Designing a minibinder for a Sulfurovum acetyltransferase

The surface we are looking at runs from a loop, along a short helix, and onto neighbouring strands, mixing aromatic side chains with positive charges. It belongs to our target, the ribosomal-protein-alanine acetyltransferase from Sulfurovum. Every structure here is computed, and every gain, loss or tie is an estimate rather than a measurement.

The target sequence is: MIIRATQEHLNALVALENSLFPKDDFPLSRGSFSYHIKKNDLFVFMHEGEVAGYILWLKRKTYYRLYSLGVSAQCRGRGVAQMLLAYSFGLLKSPSYTLEVKMTNQRAISLYEKFGFRKQKILKNYYPNNRDGYLMRKQENDEIKKL

Our 94-residue binder starts as: MSKKEKKKKREKIVRNLINKFNRDFEDQEDKKTKKAKKVFKKFIKYYRKYVETNDKKYLKKAKKYYRKLKKRIDEAFDGLGDGDFFGVTEEDME

A model of the two together, with the target as the first chain:
């Protein structure tokens, strides 16, 4: 079940984030999650009463930026990331969507390509420890631009 | 530790501080966040000057803004943060 996050999910989100991302990847802080619950589009995947995944989108004037996506180790391989993305695209309409991803994260890159994201450019030294990334973009048809 | 090794360590600290701050704050635009961003810019300005010059007058200024920055971050989080946002002590910065 996918729902919009509330402040009641805050502790679970922080715990999940810290279990997924080492300090060198700069996991989002509690304060940041609290802010995004109030101001942006943050959805959680609920499994057996627990937060087992999340997706965070930042709205821009002409696009959404996928800011973070996490799935618990226990729920990996069950299509949770795919369900979170599909849910998002059913709800959040925009001419385009962007994201940044580590160049070495081939599993995530392959998933994003299945949803229509294409590599746009290399982001040199974008991630900590001078690790490169890709900027990826999903473009919708031109009829959205006219609205 | 040699002068070159100290400078390299401090440059890594600068990059980590910027990455950590930007991860949480680059897309927040409320009033308290803007105050934290303003202080962060001053903090980084003086800490970079310390890294480049090894002049302790800039370290002293950087530490002053670091203390102010931690207060601004706590205010921007309305007390919902973890308190030790950066995980870098003033001694680490030396």
């Amino acid at each position: 079940m996918i729902i919009r996050a509330t402040q009641e999910h805050l502790n679970a989100l922080v715990a999940l984030e810290n279990s997924l991302f080492p300090k060198d990847d700069f996991p989002l802080s509690r304060g940041s999650f609290s802010y995004h619950i109030k101001k942006n589009d943050l959805f959680v995947f609920m499994h057996e009463g627990e937060v087992a995944g999340y997706i965070l989108w930042l709205k821009r004037k002409t696009y959404y930026r996928l800011y973070s996506l996490g799935v618990s180790a226990q729920c990996r391989g069950r299509g949770v990331a795919q369900m979170l993305l599909a849910y998002s695209f059913g709800l959040l309409k925009s001419p385009s969507y962007t994201l940044e991803v580590k160049m070495t994260n081939q599993r995530a890159i392959s998933l994003y390509e299945k949803f229509g994201f294409r590599k746009q450019k290399i982001l040199k030294n974008y991630y900590p420890n001078n690790r490169d990334g890709y900027l990826m973009r999903k473009q919708e048809n031109d009829e959205i631009k006219k609205l | 530790m040699s002068k070159k090794e100290k400078k390299k360590k401090r440059e890594k600290i600068v990059r980590n501080l910027i990455n950590k701050f930007n991860r949480d704050f680059e897309d927040q635009e409320d009033k308290k966040t803007k105050k934290a961003k303003k202080v962060f810019k001053k903090f980084i300005k003086y800490y970079r000057k310390y890294v480049e010059t090894n002049d302790k007058k800039y370290l002293k200024k950087a530490k002053k803004y670091y203390r102010k920055l931690k207060k601004r971050i706590d205010e921007a989080f309305d007390g919902l943060g973890d308190g030790d946002f950066f995980g870098v002590t003033e001694e680490d910065m030396e």

The binder's first helix lies against the target's Phe26 to Ser32, the loop after it reaches the target's Arg60 and Arg65, and the binder's Phe77 rests on the target's Gly31. Each mutant is built from the current lead, initially this design, and compared with it.

We begin with N19G, which is thought to leave the binder better able to bind the target. The binder's Asn19 packs against the target's Phe26, whereas glycine only grazes it. Less contact is favored, perhaps because space beside that ring is tight. This becomes the current lead.

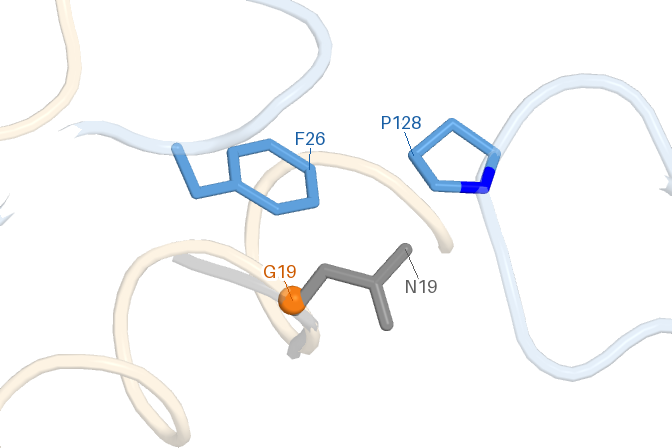
N19G beside the target's Phe26 and Pro128, with old side chains gray, new ones orange and target residues blue. Throughout, dashed lines are the polar contacts of just the one model drawn; the discussion ignores those that don't recur across predictions.

Our model estimates that K20Q with D78E boosts binding. Like lysine, the binder's Gln20 packs on the target's Phe26 and hydrogen bonds to the Pro27 backbone. Longer than aspartate, the binder's Glu78 forms a salt bridge with the target's Lys38, and its Leu80 gains a backbone hydrogen bond to the target's Arg30. Either mutation could be responsible, and we keep both.

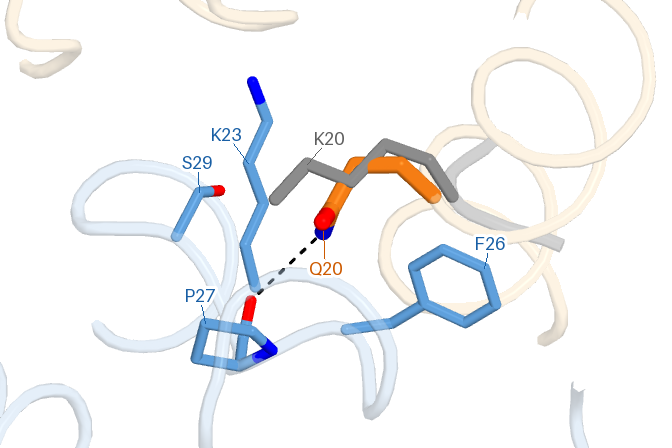
K20Q with the target's Lys23, Phe26, Pro27 and Ser29.

For F25I, Q28L and L80E, the model predicts improved binding. Binder position 25 makes no lasting contact either way. Leu28 offers a greasier partner for the target's Tyr35, while Glu80 stays against the target's Ser34 but loses the bond to Arg30. Nearby, the binder's Arg23 and Asp27 gain hydrogen bonds as Glu26 loses its partners. No single cause stands out, and all three mutations go forward.

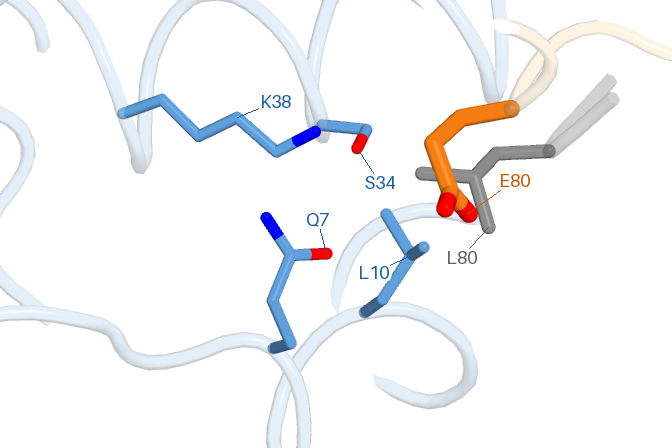
L80E with the target's Gln7, Leu10, Ser34 and Lys38.

The L28Y, F77V, E80R mutant is thought to be far less able to bind, and cannot be placed reliably on the target. In the current lead, the binder's Phe77 covers the target's Gly31, Ser32 and Tyr35. Valine may be too small for that, though the bulkier Tyr28 or reversed charge at 80 could also matter. We discard it.

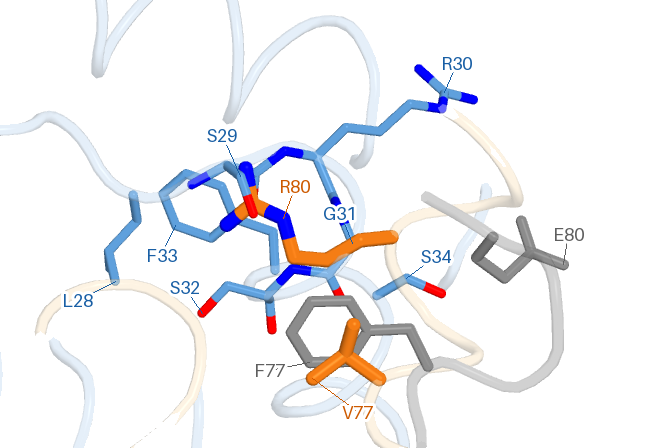
E80R and F77V laid onto the earlier design's pose, with the target's Leu28 through Ser34.

Our model estimates that N16F, T33E and F77T together sharply diminish binding. The binder docks differently, with Thr77 against the target's Arg60, away from the phenylalanine's patch. Its Phe16 packs on the target's Phe26, while position 33 loses a faint touch on the target's Tyr35. Losing the ring at 77 is again a suspect, and the current lead stays.

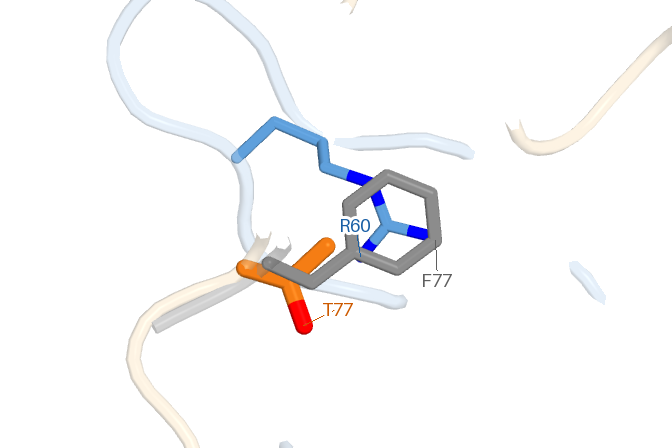
F77T by the target's Arg60, with the old binder laid onto the new pose.

For Q20N with G81I, the prediction is severely impaired binding, with no trustworthy docking. Asparagine may be too short to reach the target's Pro27 backbone, and isoleucine may crowd the spot where the binder's Gly81 skims the target's Gly31. Neither is kept.

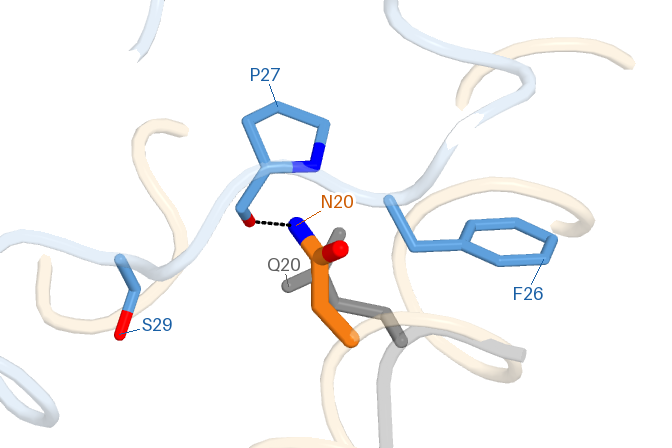
Q20N with the target's Phe26, Pro27 and Ser29.

G19L is thought to leave the binder much less able to bind. This mutation alone leaves the model unsure where the binder sits. With glycine preferred to both asparagine and leucine, we can infer little room beside the target's Phe26. Glycine stays.

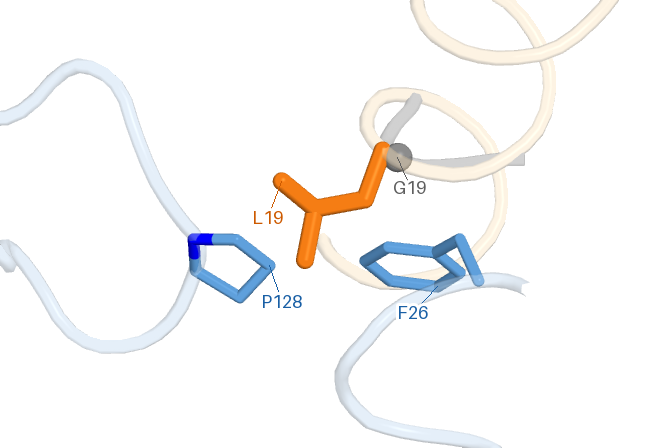
G19L laid onto the earlier design's pose, near the target's Phe26 and Pro128.

Our model estimates that N16D with A76V strengthens binding. The binder's Asp16, like asparagine, only brushes the target's Phe26. Val76 packs against the target's Tyr35, which alanine scarcely reaches, although the binder's Phe85 leaves the target's Ser29. Better hydrophobic cover for the tyrosine is a plausible but untested cause. This mutant becomes the current lead.

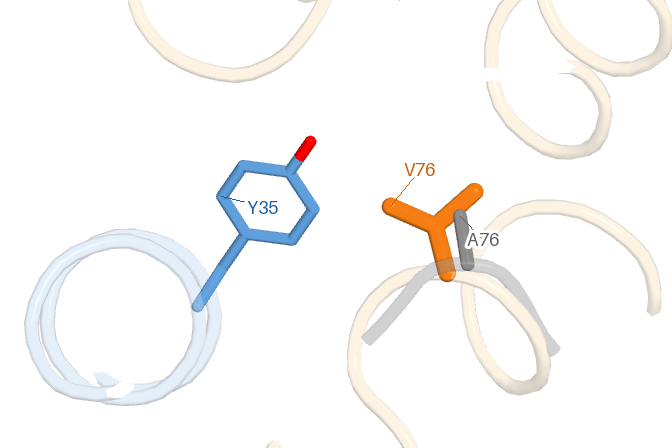
A76V with the target's Tyr35.

For K70M with F85Y, the model predicts essentially unaltered binding. Binder position 70 stays off the interface, Tyr85 just grazes the target's Ser29, and the binder's Phe77 slips off the target's Tyr35. We keep the current lead.

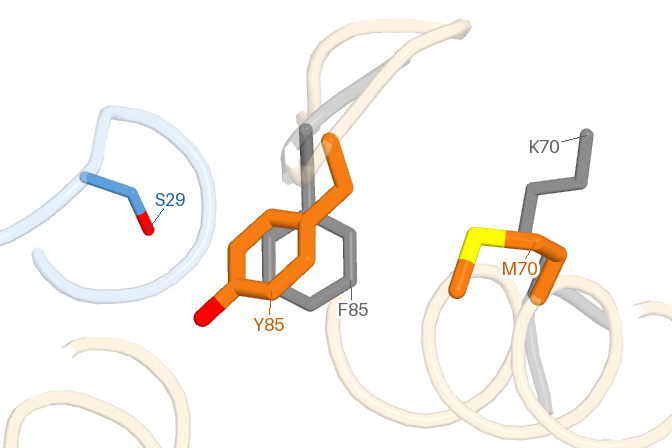
F85Y and K70M, with the target's Ser29.

The N22D, T33S mutant is thought to be about as able to bind as the current lead. Binder position 22 skims the target's Tyr67 before and after, and Ser33 adds only a faint touch on the target's Tyr35. Such marginal contacts probably count for little, and neither mutation is adopted.

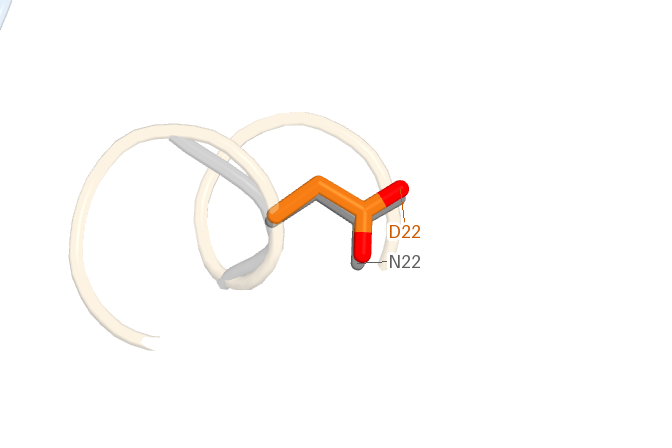
N22D, with no target residue close enough to draw.

Our model estimates that R23W, D24S and E80H greatly diminish binding, and it finds no convincing arrangement. In the current lead, the binder's Arg23 hydrogen bonds to the target's Ser68 and the backbones of Phe26 and Tyr67. The binder's Asp24 bonds to the target's Ser29, and its Glu80 packs on the target's Ser34. Tryptophan and serine probably cannot reproduce that polar network, though blame cannot be divided. All three are dropped.

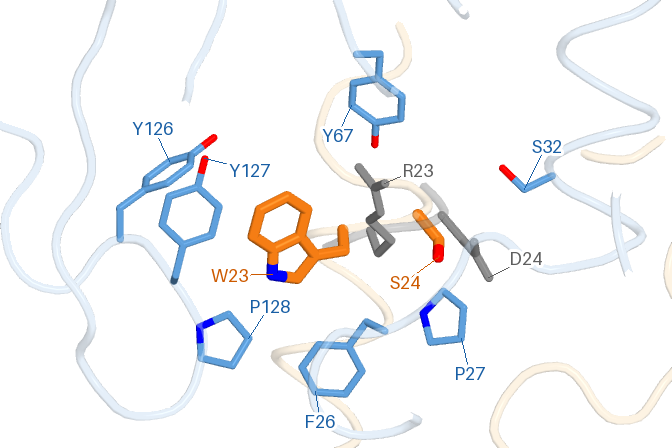
R23W and D24S with target residues including Phe26, Pro27, Ser32 and Tyr67.

For D16R, L28Q and E80L, the prediction is heavily impaired binding. The binder's Arg16 gains packing and a backbone hydrogen bond at the target's Lys23, but brings like charges together. Gln28 and Leu80 resume their earlier contacts, while the binder's Glu29 and Asp30 lose contacts with the target's Arg60 and Tyr35, respectively. Repulsion may add to the cost of undoing earlier mutations. The current lead stands.

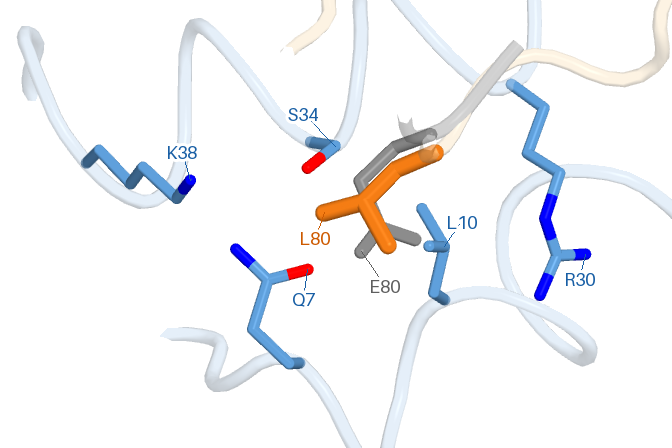
E80L with the target's Gln7, Leu10, Arg30, Ser34 and Lys38.

Q20M with D27L is thought to leave the binder less able to bind. Methionine still packs on the target's Phe26 but loses the bond to Pro27. Leucine packs on the target's Leu58 and Tyr67, giving up aspartate's salt bridge with Arg65 and hydrogen bond to Tyr67. Greasy contact seems a poor trade here, so we decline it.

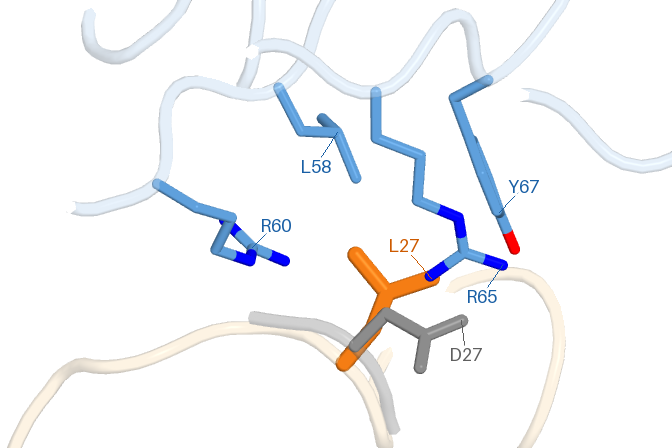
D27L with the target's Leu58, Arg60, Arg65 and Tyr67.

Our model estimates that D74N with G83E leaves binding about the same. Neither binder position holds a contact before or after, and small gains around the target's Ser29 and Ser32 bring no evident benefit. The current lead is unchanged.

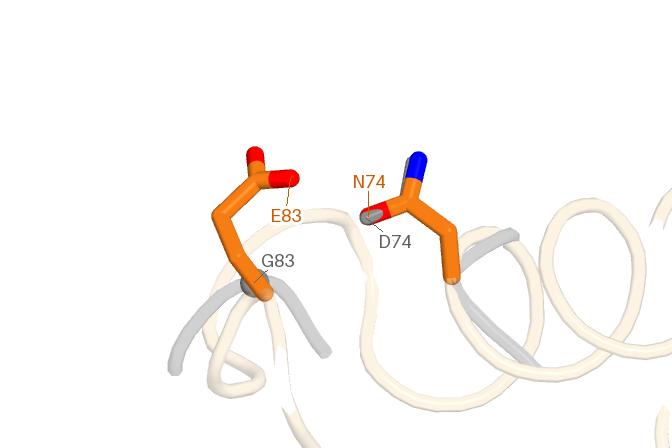
D74N and G83E, with no target residue near enough to show.

For Q20I, D24W and E29W, the model predicts strongly impaired binding. The binder's Ile20 loses the bond to the target's Pro27. Trp24 picks that up, but abandons aspartate's hydrogen bonding to the target's Ser29. Trp29 packs on the target's Arg60 without glutamate's salt bridge. Again, bulk apparently cannot replace polar pairing, and we keep none.

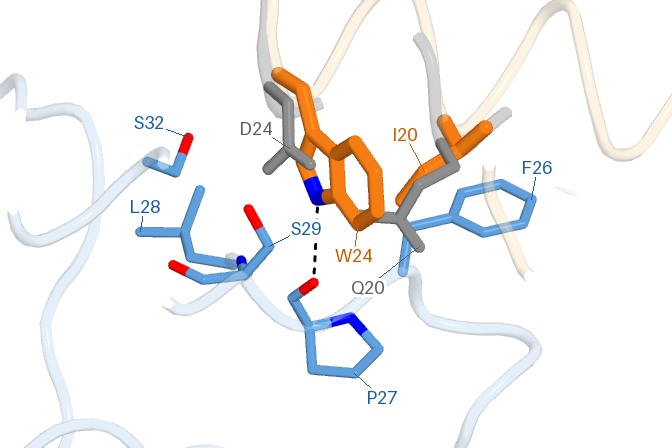
D24W and Q20I with the target's Phe26 through Ser29, and Ser32.

The F77A, D82S mutant is thought to be far less able to bind. The binder shifts: Ala77 leaves the phenylalanine's patch for a backbone hydrogen bond to the target's Lys61, and previously idle position 82 grazes the target's Arg60. Hydrogen bonds to the target's Tyr35 and Tyr67 disappear. The ring may well hold the binder in register, and the current lead stays.

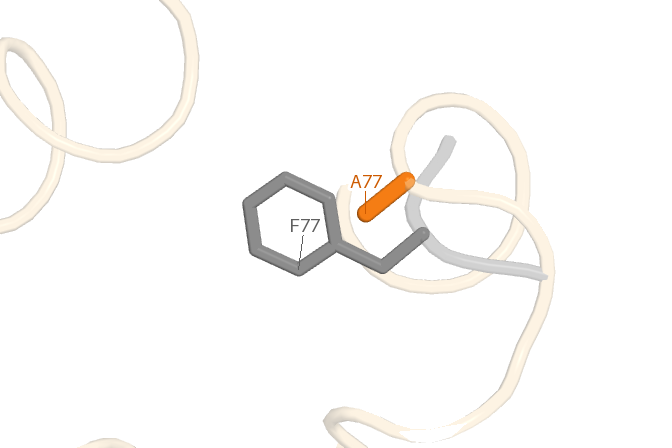
F77A with the old binder laid onto the new pose, and no target residue close enough to draw.

Our model estimates that D24G with E29Q diminishes binding. The binder's Gly24 loses the hydrogen bonding to the target's Ser29, and Gln29 meets the target's Arg60 with a hydrogen bond in place of a salt bridge. The binder's Gln20 also lets go of the target's Pro27 backbone. Both acids may be useful, so we retain them.

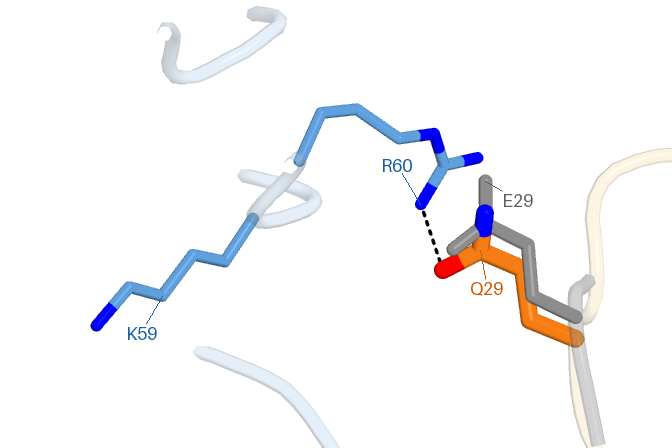
E29Q with the target's Lys59 and Arg60.

The best design overall therefore carries N16D, N19G, K20Q, F25I, Q28L, A76V, D78E and L80E. It is predicted to bind far better than the start, with a confidently modelled interface.

Its sequence is: MSKKEKKKKREKIVRDLIGQFNRDIEDLEDKKTKKAKKVFKKFIKYYRKYVETNDKKYLKKAKKYYRKLKKRIDEVFEGEGDGDFFGVTEEDME

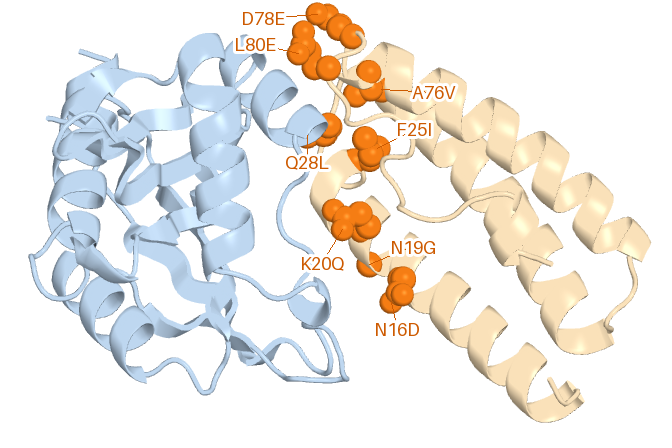
The final complex, with the target pale blue, the binder pale orange and side chains that differ from the start as orange spheres.

So what does this target want? Along its loop, the predictions favor hydrogen-bonding side chains from the binder's Gln20, Arg23 and Asp24, with glycine at 19 leaving room for the target's Phe26. They favor acids at binder positions 27, 29 and 78, facing the target's Arg65, Arg60 and Lys38. Around the target's Tyr35, they favor hydrophobic Leu28, Val76 and Phe77, with Asp30 supplying a hydrogen bond.

They disfavor bulk at binder position 19, smaller side chains at 77, greasy replacements for the polar contacts, and possibly positive charge at 16. Only position 19 is tested alone, so the other preferences remain inferences from mutations made together.